Editing an antibody Fv against a T9SS sorting domain protein

The target was a T9SS type A sorting domain-containing protein from Bacteroidales.

Target sequence: MKHILLTSALSLIALLSSASTTGVPESGWESVKSDVQDTRMVVKEPEIEIRTAPLLIVVSTSQQVRIKIFSILGRLVSDATLQPGTSRLSLDSHGVYIVKAGTLTCKVAI

Starting Fv, numbered sequentially along each chain: VH: EVQLVESGGGLMRPGGSLKLSCAASGFDFDDYGMSWVRQTPEKRLEWVAYINLLGDEKYYADTEKGRFTISRDNAKNTLYLQLSSLKIEDTAMYYCVRVTVQDDTPHYWGQGTSVTVSS VL: DIKMTQSPSSMYASLGERVTFTCKASQDISSYVSWFQQRPGKSPKTLIYRATNLQDGVPSRFSGSGSGQDYSLTISSLEYEDMGVYFCLQYYSLPLTFGGGTKLELK

A model of the two together, with the target as the first chain:
């Protein structure tokens, strides 16, 4: 009983510590139920679509996929695992970004 | 374990050419921007060049512009610096540098390869 | 180009002392400063990035501070292995520019 409680408390503390970090967004990706309007298709593949709008990247995927977003100079902006469905990421700056989605690599202009 | 191993340095006369190599291992090389930084005999550190993870964006210090070419082969996990029209002032230890993904600042440094230019 | 000024070029300190290195930028660089240690005969090693963030594997006795144009690196209690040369770097804009370094020697 004590061992279970101590283990549970440590796990809860670790989770709370991660969740309570101020100024660190979790992934910045938001799941959406419906199509995102006024976007430009950048990648259309059988299992993944990548679209853009000003300051926005939208990914629709049929399978779980790890997405990395880099600035053109290589600074990591986001590293997240997306679930099947459509997800969107808002960005703070216009520019060209590098998107790595599984084995796919492309550049997007936002 | 991250390793960056430079090679190709040596003794050269002014006006010569030399190609430096950096073999990378222990990390996903094509996820990182890379840089060359040199240290002069006076121990000053000087940024030389930067190349992004795809190899399609390249930047050079003003004094090296037009004489040096940075490149990479992501299939071979290798970074290159082509030095041309060498000057005595190019004498330095040349370091291969991995740039952080968080901030685009030098993070991991190789052991260096020595380039000496003298007449 | 942004000039990074480190002064003095040499410092002497005793084991256990608090040591502070300073670096001044020629313009506001918004905390885009890294600090490096070069031990004798070794390559530089990154200590601090973005002015205050301790790089993984760096002892907690190292800390960074500053804003605008003025930045500092502090060793809270000097240890023997801390001898070497300390450099700052701005990465606010290209070209990247290093300070001239400050050599730390035992008193």
């Amino acid at each position: 009983m004590k061992h279970i409680l101590l283990t549970s408390a440590l796990s809860l503390i670790a989770l709370l510590s991660s969740a309570s970090t101020t100024g660190v967004p979790e992934s910045g990706w938001e799941s959406v139920k419906s199509d995102v309007q006024d976007t430009r298709m950048v990648v259309k593949e059988p299992e993944i679509e990548i679209r853009t709008a000003p300051l926005l990247i939208v990914v629709s995927t049929s399978q779980q996929v790890r997405i990395k977003i880099f600035s053109i100079l290589g600074r990591l902006v986001s590293d997240a695992t997306l679930q099947p469905g459509t997800s969107r990421l808002s960005l703070d700056s216009h520019g060209v970004y590098i998107v790595k989605a599984g084995t796919l690599t492309c550049k997007v202009a936002i | 374990e991250v390793q960056l191993v430079e090679s190709g340095g040596g003794l050269m006369r002014p006006g010569g050419s030399l190609k430096l190599s950096c073999a990378a291992s222990g990390f996903d090389f094509d996820d990182y921007g890379m840089s060359w930084v040199r240290q002069t005999p006076e121990k000053r550190l000087e940024w030389v060049a930067y190349i992004n993870l795809l190899g399609d964006e390249k930047y050079y210090a003003d004094t090296e512009k037009g004489r040096f070419t940075i490149s990479r082969d992501n299939a071979k996990n290798t970074l290159y610096l082509q030095l041309s029209s060498l000057k005595i002032e190019d004498t330095a230890m040349y370091y291969c540098v991995r740039v952080t993904v968080q901030d685009d600042t030098p993070h991991y440094w190789g052991q260096g390869t020595s380039v000496t230019v003298s007449s | 180009d942004i000039k990074m000024t480190q002064s003095p070029s040499s410092m002497y300190a005793s084991l256990g002392e608090r040591v502070t290195f300073t670096c001044k930028a020629s313009q506001d660089i918004s905390s885009y400063v890294s600090w490096f240690q070069q031990r004798p005969g070794k390559s530089p090693k990154t200590l601090i990035y973005r002015a205050t963030n301790l790089q993984d594997g760096v002892p907690s006795r190292f800390s960074g501070s500053g804003s605008g144009q003025d930045y500092s690196l502090t060793i809270s209690s000097l240890e023997y292995e801390d001898m070497g040369v300390y450099f700052c770097l701005q990465y606010y804009s290209l070209p990247l520019t290093f300070g001239g370094g400050t050599k730390l020697e035992l008193k």

Nobody measured binding here; every structure and outcome was computed by a prediction model.

Step 1 combined VH D30I, Y50K and Y59H, and ranked far lower than the starting baseline. D30 had made a backbone hydrogen bond to target K100, while Y50 bonded to the backbone of target L73 and Y59 lay against that leucine. The variant could not be placed reliably. Losing two tyrosines around a hydrophobic residue plausibly hurt, but no edit was isolated.

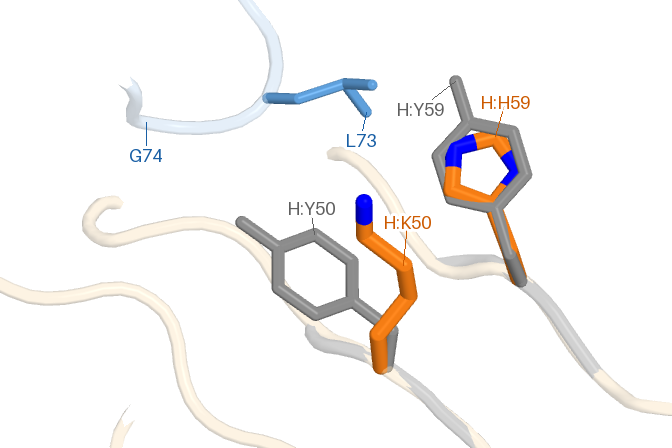
VH Y59H and Y50K on the earlier pose near target L73 and G74, with old side chains gray, new ones orange and target residues blue. Here and below, any dashes link polar atoms that lie close in one sampled model; the text goes by what most predictions agree on, which may be fewer bonds.

Step 2, VH D56Y with V101M, was predicted to bind more weakly. D56 had formed a salt bridge with target K107, and V101 had held target L76 through packing and a backbone hydrogen bond. No dependable pose emerged, though tyrosine's inability to supply the negative charge was one possible cause.

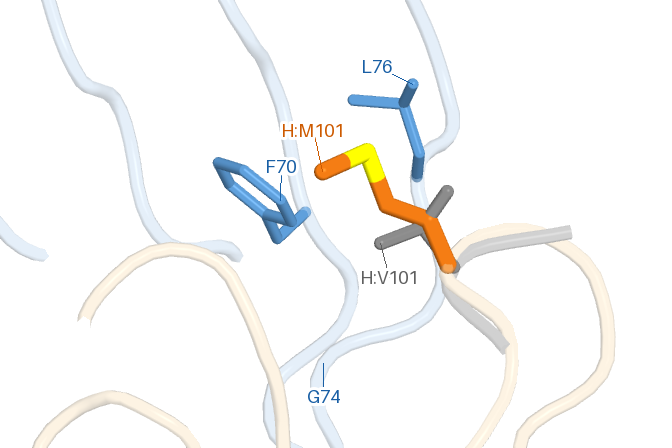
VH V101M on the earlier pose, with target F70, G74 and L76.

Step 3 made VL S93G, and the ranking stayed about level. This CDR-L3 serine had no consistent partner, and glycine only grazed target T7, so little seemed to be at stake. The baseline was unchanged.

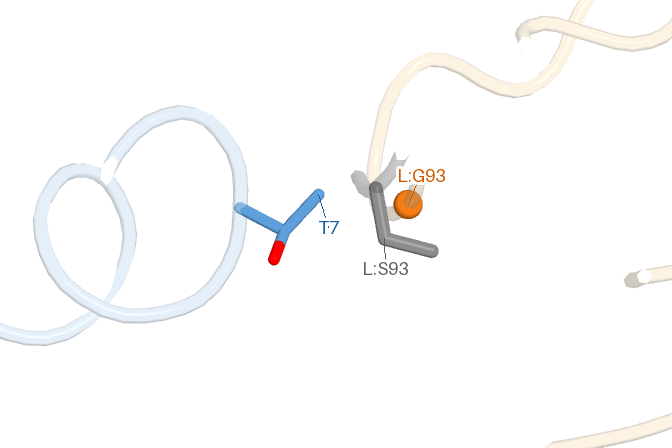
VL S93G beside target T7.

Step 4, VH L53P, left the Fv far less likely to bind, by the model. The CDR-H2 leucine had rested on target F70 and I98, a hydrophobic patch on the strands. Proline offers less reach and restricts the backbone; either could have mattered, but the variant's pose was too uncertain to tell.

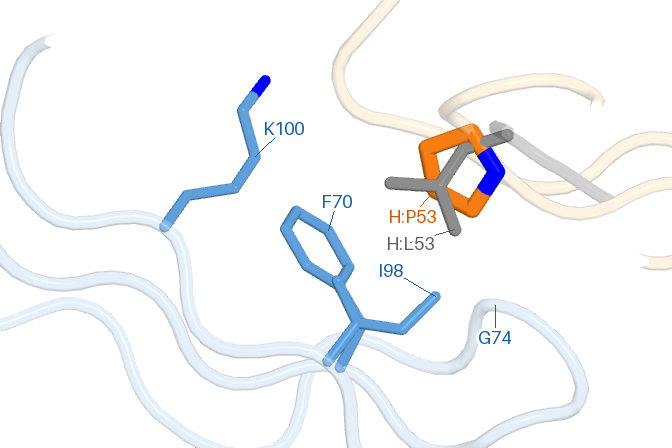
VH L53P with target F70, G74, I98 and K100.

Step 5 paired VH D31G with D104A and ranked far lower. D31, in CDR-H1, had formed salt bridges with target K68 and K100 and touched F70, whereas D104 had only leaned on target R75. With no trustworthy new pose, the loss of two charge pairs was a likely but unproven explanation.

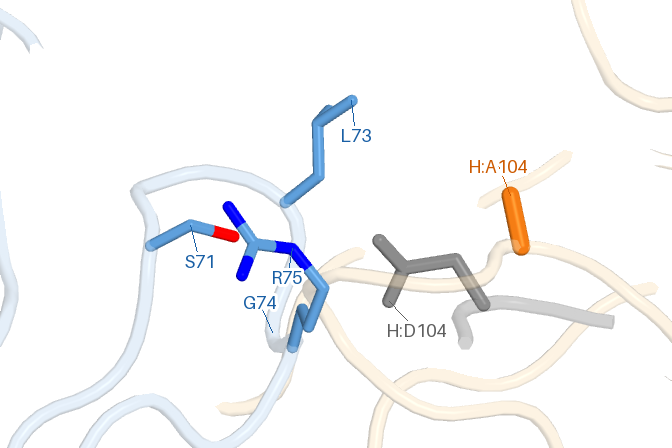
VH D104A on the earlier pose, near target L73, G74 and R75.

Step 6, VH P106K plus VL S93G, was predicted to bind more tightly and became the baseline. Neither residue at VH 106 steadily contacted the target, and VL G93 only brushed target I4, L5 and L6. The pose moved, and VH V101 lost its hold on target L76. Since S93G alone had been neutral, P106K presumably mattered, alone or with it, perhaps by reshaping CDR-H3. The contacts did not explain the gain.

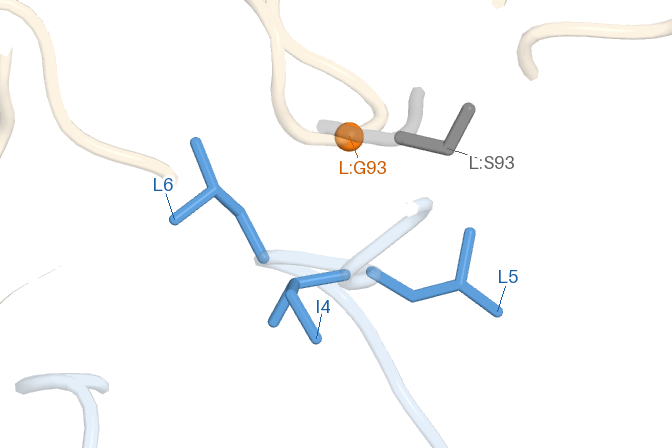
VL S93G with target I4, L5 and L6.

Step 7 tried VH D56I and VL L94F, with essentially no change in predicted binding. The VH salt bridge to target K107 became simple packing. VL L94 had touched target I4 and L6, with a backbone hydrogen bond to I4; F94 just reached target L73. As the pose shifted, VH L53 and T100 met target G74, and VH D103 met R75. Gains and losses may have cancelled, and neither edit was kept.

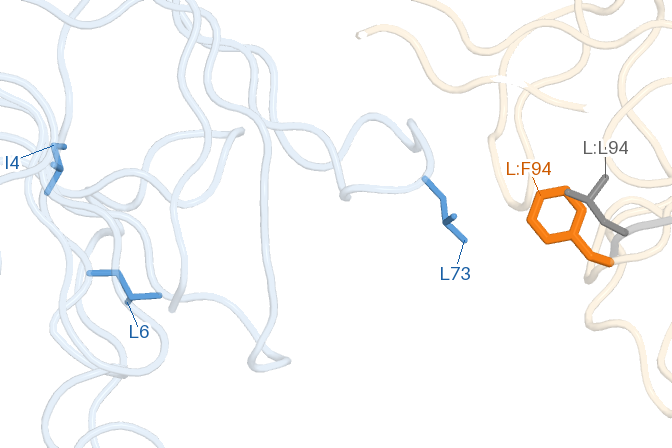
VL L94F with target I4, L6 and L73.

Step 8 brought together VH Q102L, VH D104A and VL L94F, and ranked higher. Q102 had bonded to the backbone of target G74 and touched L76, while L102 merely skimmed target R75. VH 104 had no steady partner before or after. In a shifted pose, VL 94 left target I4 and L6 and settled against L73, a sensible partner for an aromatic ring. Credit could not be divided, and all three edits entered the baseline.

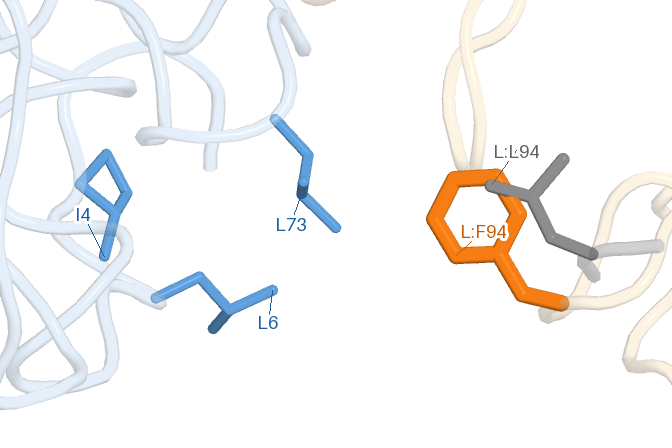
VL L94F alongside target I4, L6 and L73.

Step 9, VH D28E and Y50I with VL F94L, was less likely to bind, by the model. VH 28 lost a faint contact with target K68, I50 lacked tyrosine's hydrogen bond to target L73, and VL L94 hardly reached that leucine. The Fv shifted so that VH T100 and V101 engaged L73, apparently without making up the difference.

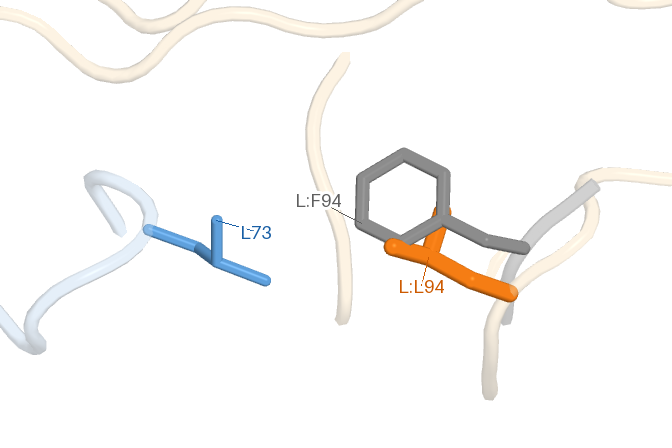
VL F94L beside target L73.

Step 10 was VH T100V alone, which was predicted to bind more tightly and was carried forward. The CDR-H3 threonine had lightly touched target L73, G74 and R75; valine sat against G74. Swapping a hydroxyl for a methyl preserved the branched shape and probably suited close packing against glycine, with no polar group to satisfy.

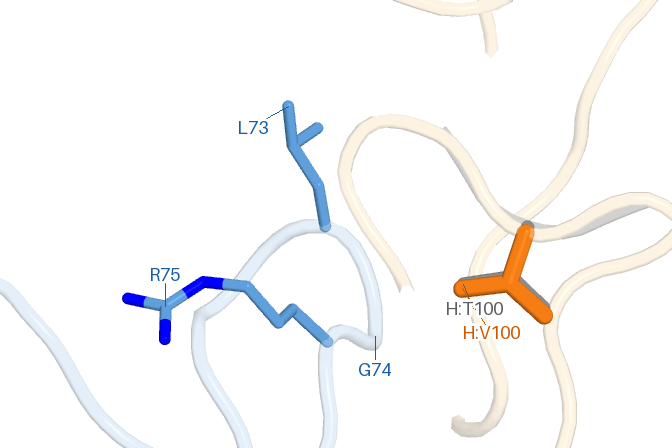
VH T100V with target L73, G74 and R75.

Step 11, VH D56G with V100D, ranked far below the new baseline. It removed the acid paired with target K107 and put a charge where valine had met target G74. Burying a carboxylate is costly, so both edits were suspects, but the model found no convincing pose.

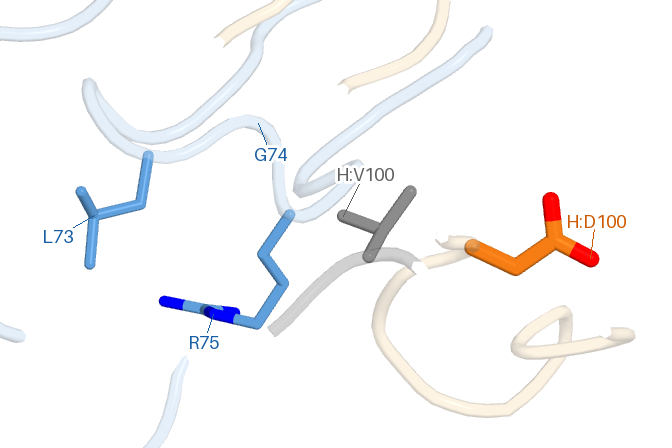
VH V100D on the earlier pose, with target L73, G74 and R75.

Step 12 combined VH L102G and H107T with VL F94L, ranked about the same, and was not kept. VH 102 still grazed target R75, VH 107 still had no steady contact, and VL 94 lost its packing against target L73. That suggested the phenylalanine was dispensable, unless the other edits compensated.

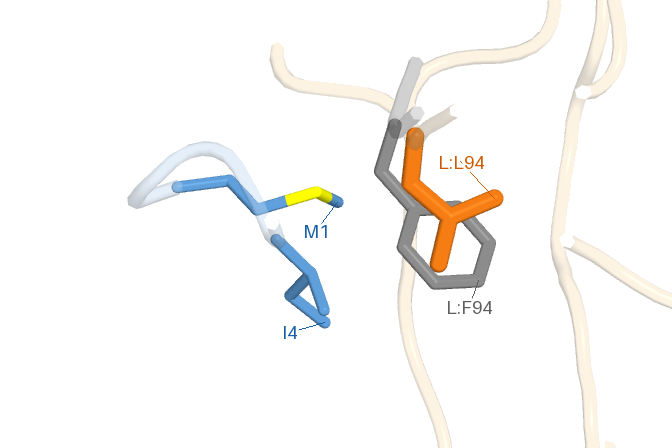
VL F94L with target M1 and I4.

Step 13, VL F94I, left predicted binding about where it was, and the baseline stood. Isoleucine lay against target L73 as phenylalanine had, so this contact did not appear to need an aromatic ring.

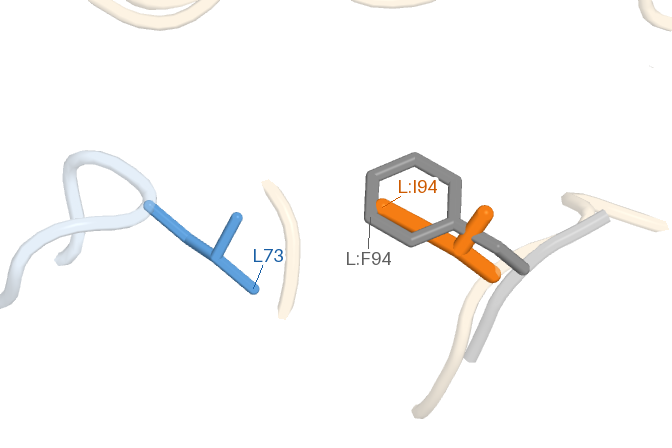
VL F94I next to target L73.

Step 14 made VH Y50K by itself, and the Fv was predicted to bind far more weakly. Lysine kept the hydrogen bond to the backbone of target L73, and VH E57 gained a salt bridge with target K107. However, VH N52 lost both its bond to the backbone of target I72 and its packing against L73. The tyrosine ring therefore seemed to organize its surroundings in a way a flexible, charged chain could not. This edit might have sufficed to sink step 1.

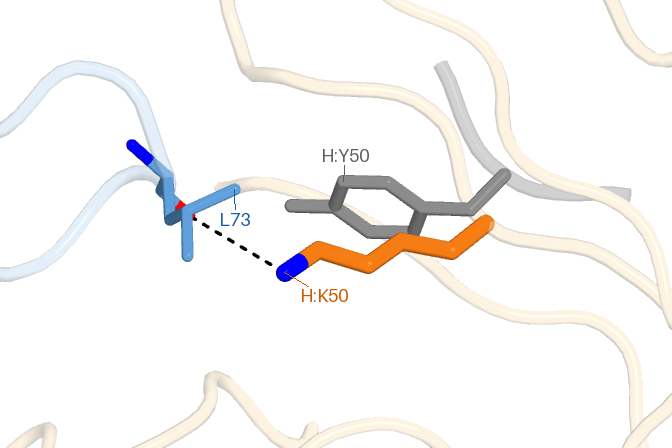
VH Y50K beside target L73.

Step 15, VH D31S, D56Q and L102Q, ranked lower. S31 still touched target F70 but lost the salt bridges to K68 and K100. Q56 hydrogen-bonded to target K107 in place of a salt bridge, and VH 102 remained marginal at target R75. Neutral polar groups looked like incomplete substitutes for the acids, though their effects were not separated.

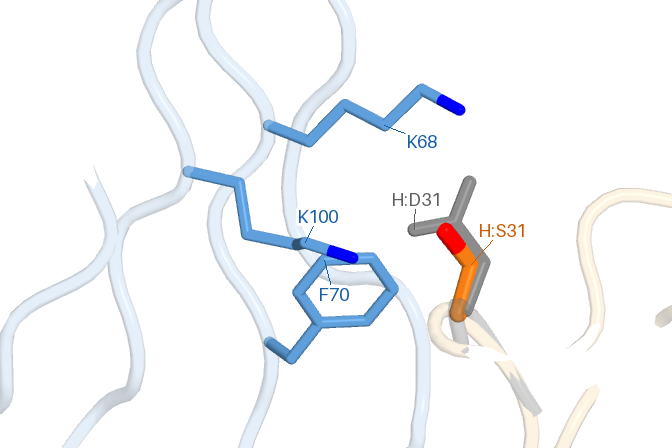
VH D31S with target K68, F70 and K100.

Step 16 introduced VH N52F, E57M and L102E, making binding far less likely, by the model. N52 had bonded to the backbone of target I72 and touched L73, E57 had rested on I72, and L102 had scarcely met target R75. No reliable pose resulted. Phenylalanine cannot make asparagine's side-chain hydrogen bond and may have crowded the loop, but the other edits could have contributed.

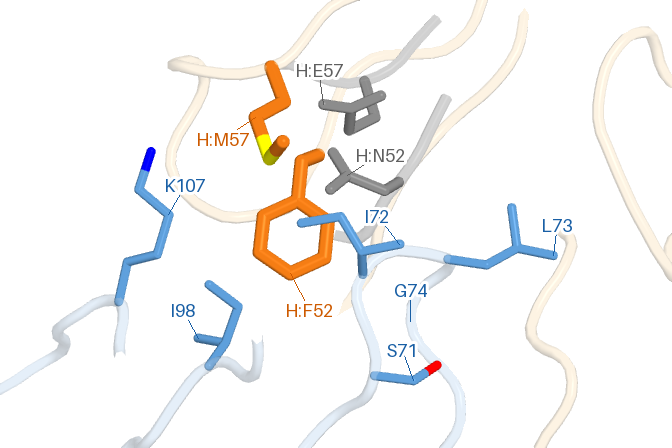
VH N52F and E57M near target I72, L73, I98 and K107.

The best design was the baseline from step 10, carrying VH T100V, Q102L, D104A and P106K with VL S93G and L94F. It ranked far higher than the start, and its interface was predicted with confidence.

Final Fv: VH: EVQLVESGGGLMRPGGSLKLSCAASGFDFDDYGMSWVRQTPEKRLEWVAYINLLGDEKYYADTEKGRFTISRDNAKNTLYLQLSSLKIEDTAMYYCVRVVVLDATKHYWGQGTSVTVSS VL: DIKMTQSPSSMYASLGERVTFTCKASQDISSYVSWFQQRPGKSPKTLIYRATNLQDGVPSRFSGSGSGQDYSLTISSLEYEDMGVYFCLQYYGFPLTFGGGTKLELK

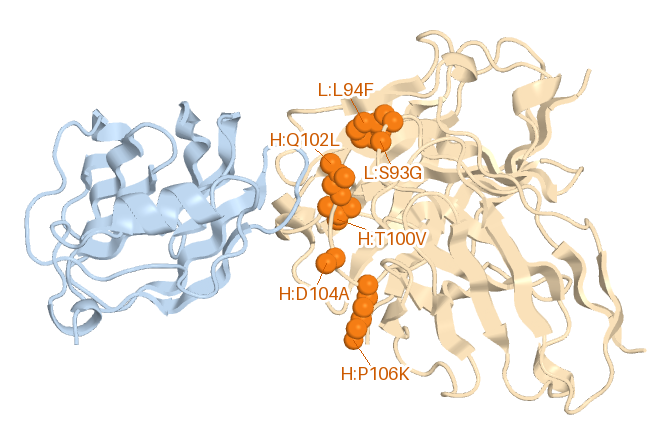
The whole final complex, with the target pale blue, the binder pale orange and side chains that differ from the start as orange spheres.

The predictions favored acids facing the target's lysines: VH D31 at K68 and K100, VH D30 at K100, and VH D56 at K107. They also favored hydrophobic cover for the strands, with VH L53 on target F70 and I98 and VH L54 on I98 and K107. At the target's I72 to L76 loop, VH Y50 and N52 supplied hydrogen bonds to the backbone, VH E57 and Y59 added packing, and VH D103 did both. A small nonpolar valine at VH 100 suited target G74, while either phenylalanine or isoleucine at VL 94 served against target L73.

The clearest things to avoid were proline at VH 53 and lysine at VH 50. On the less direct evidence of combined edits, the predictions also favored keeping the acids at VH 31 and 56, and avoiding bulk at VH 52 and negative charge at VH 100.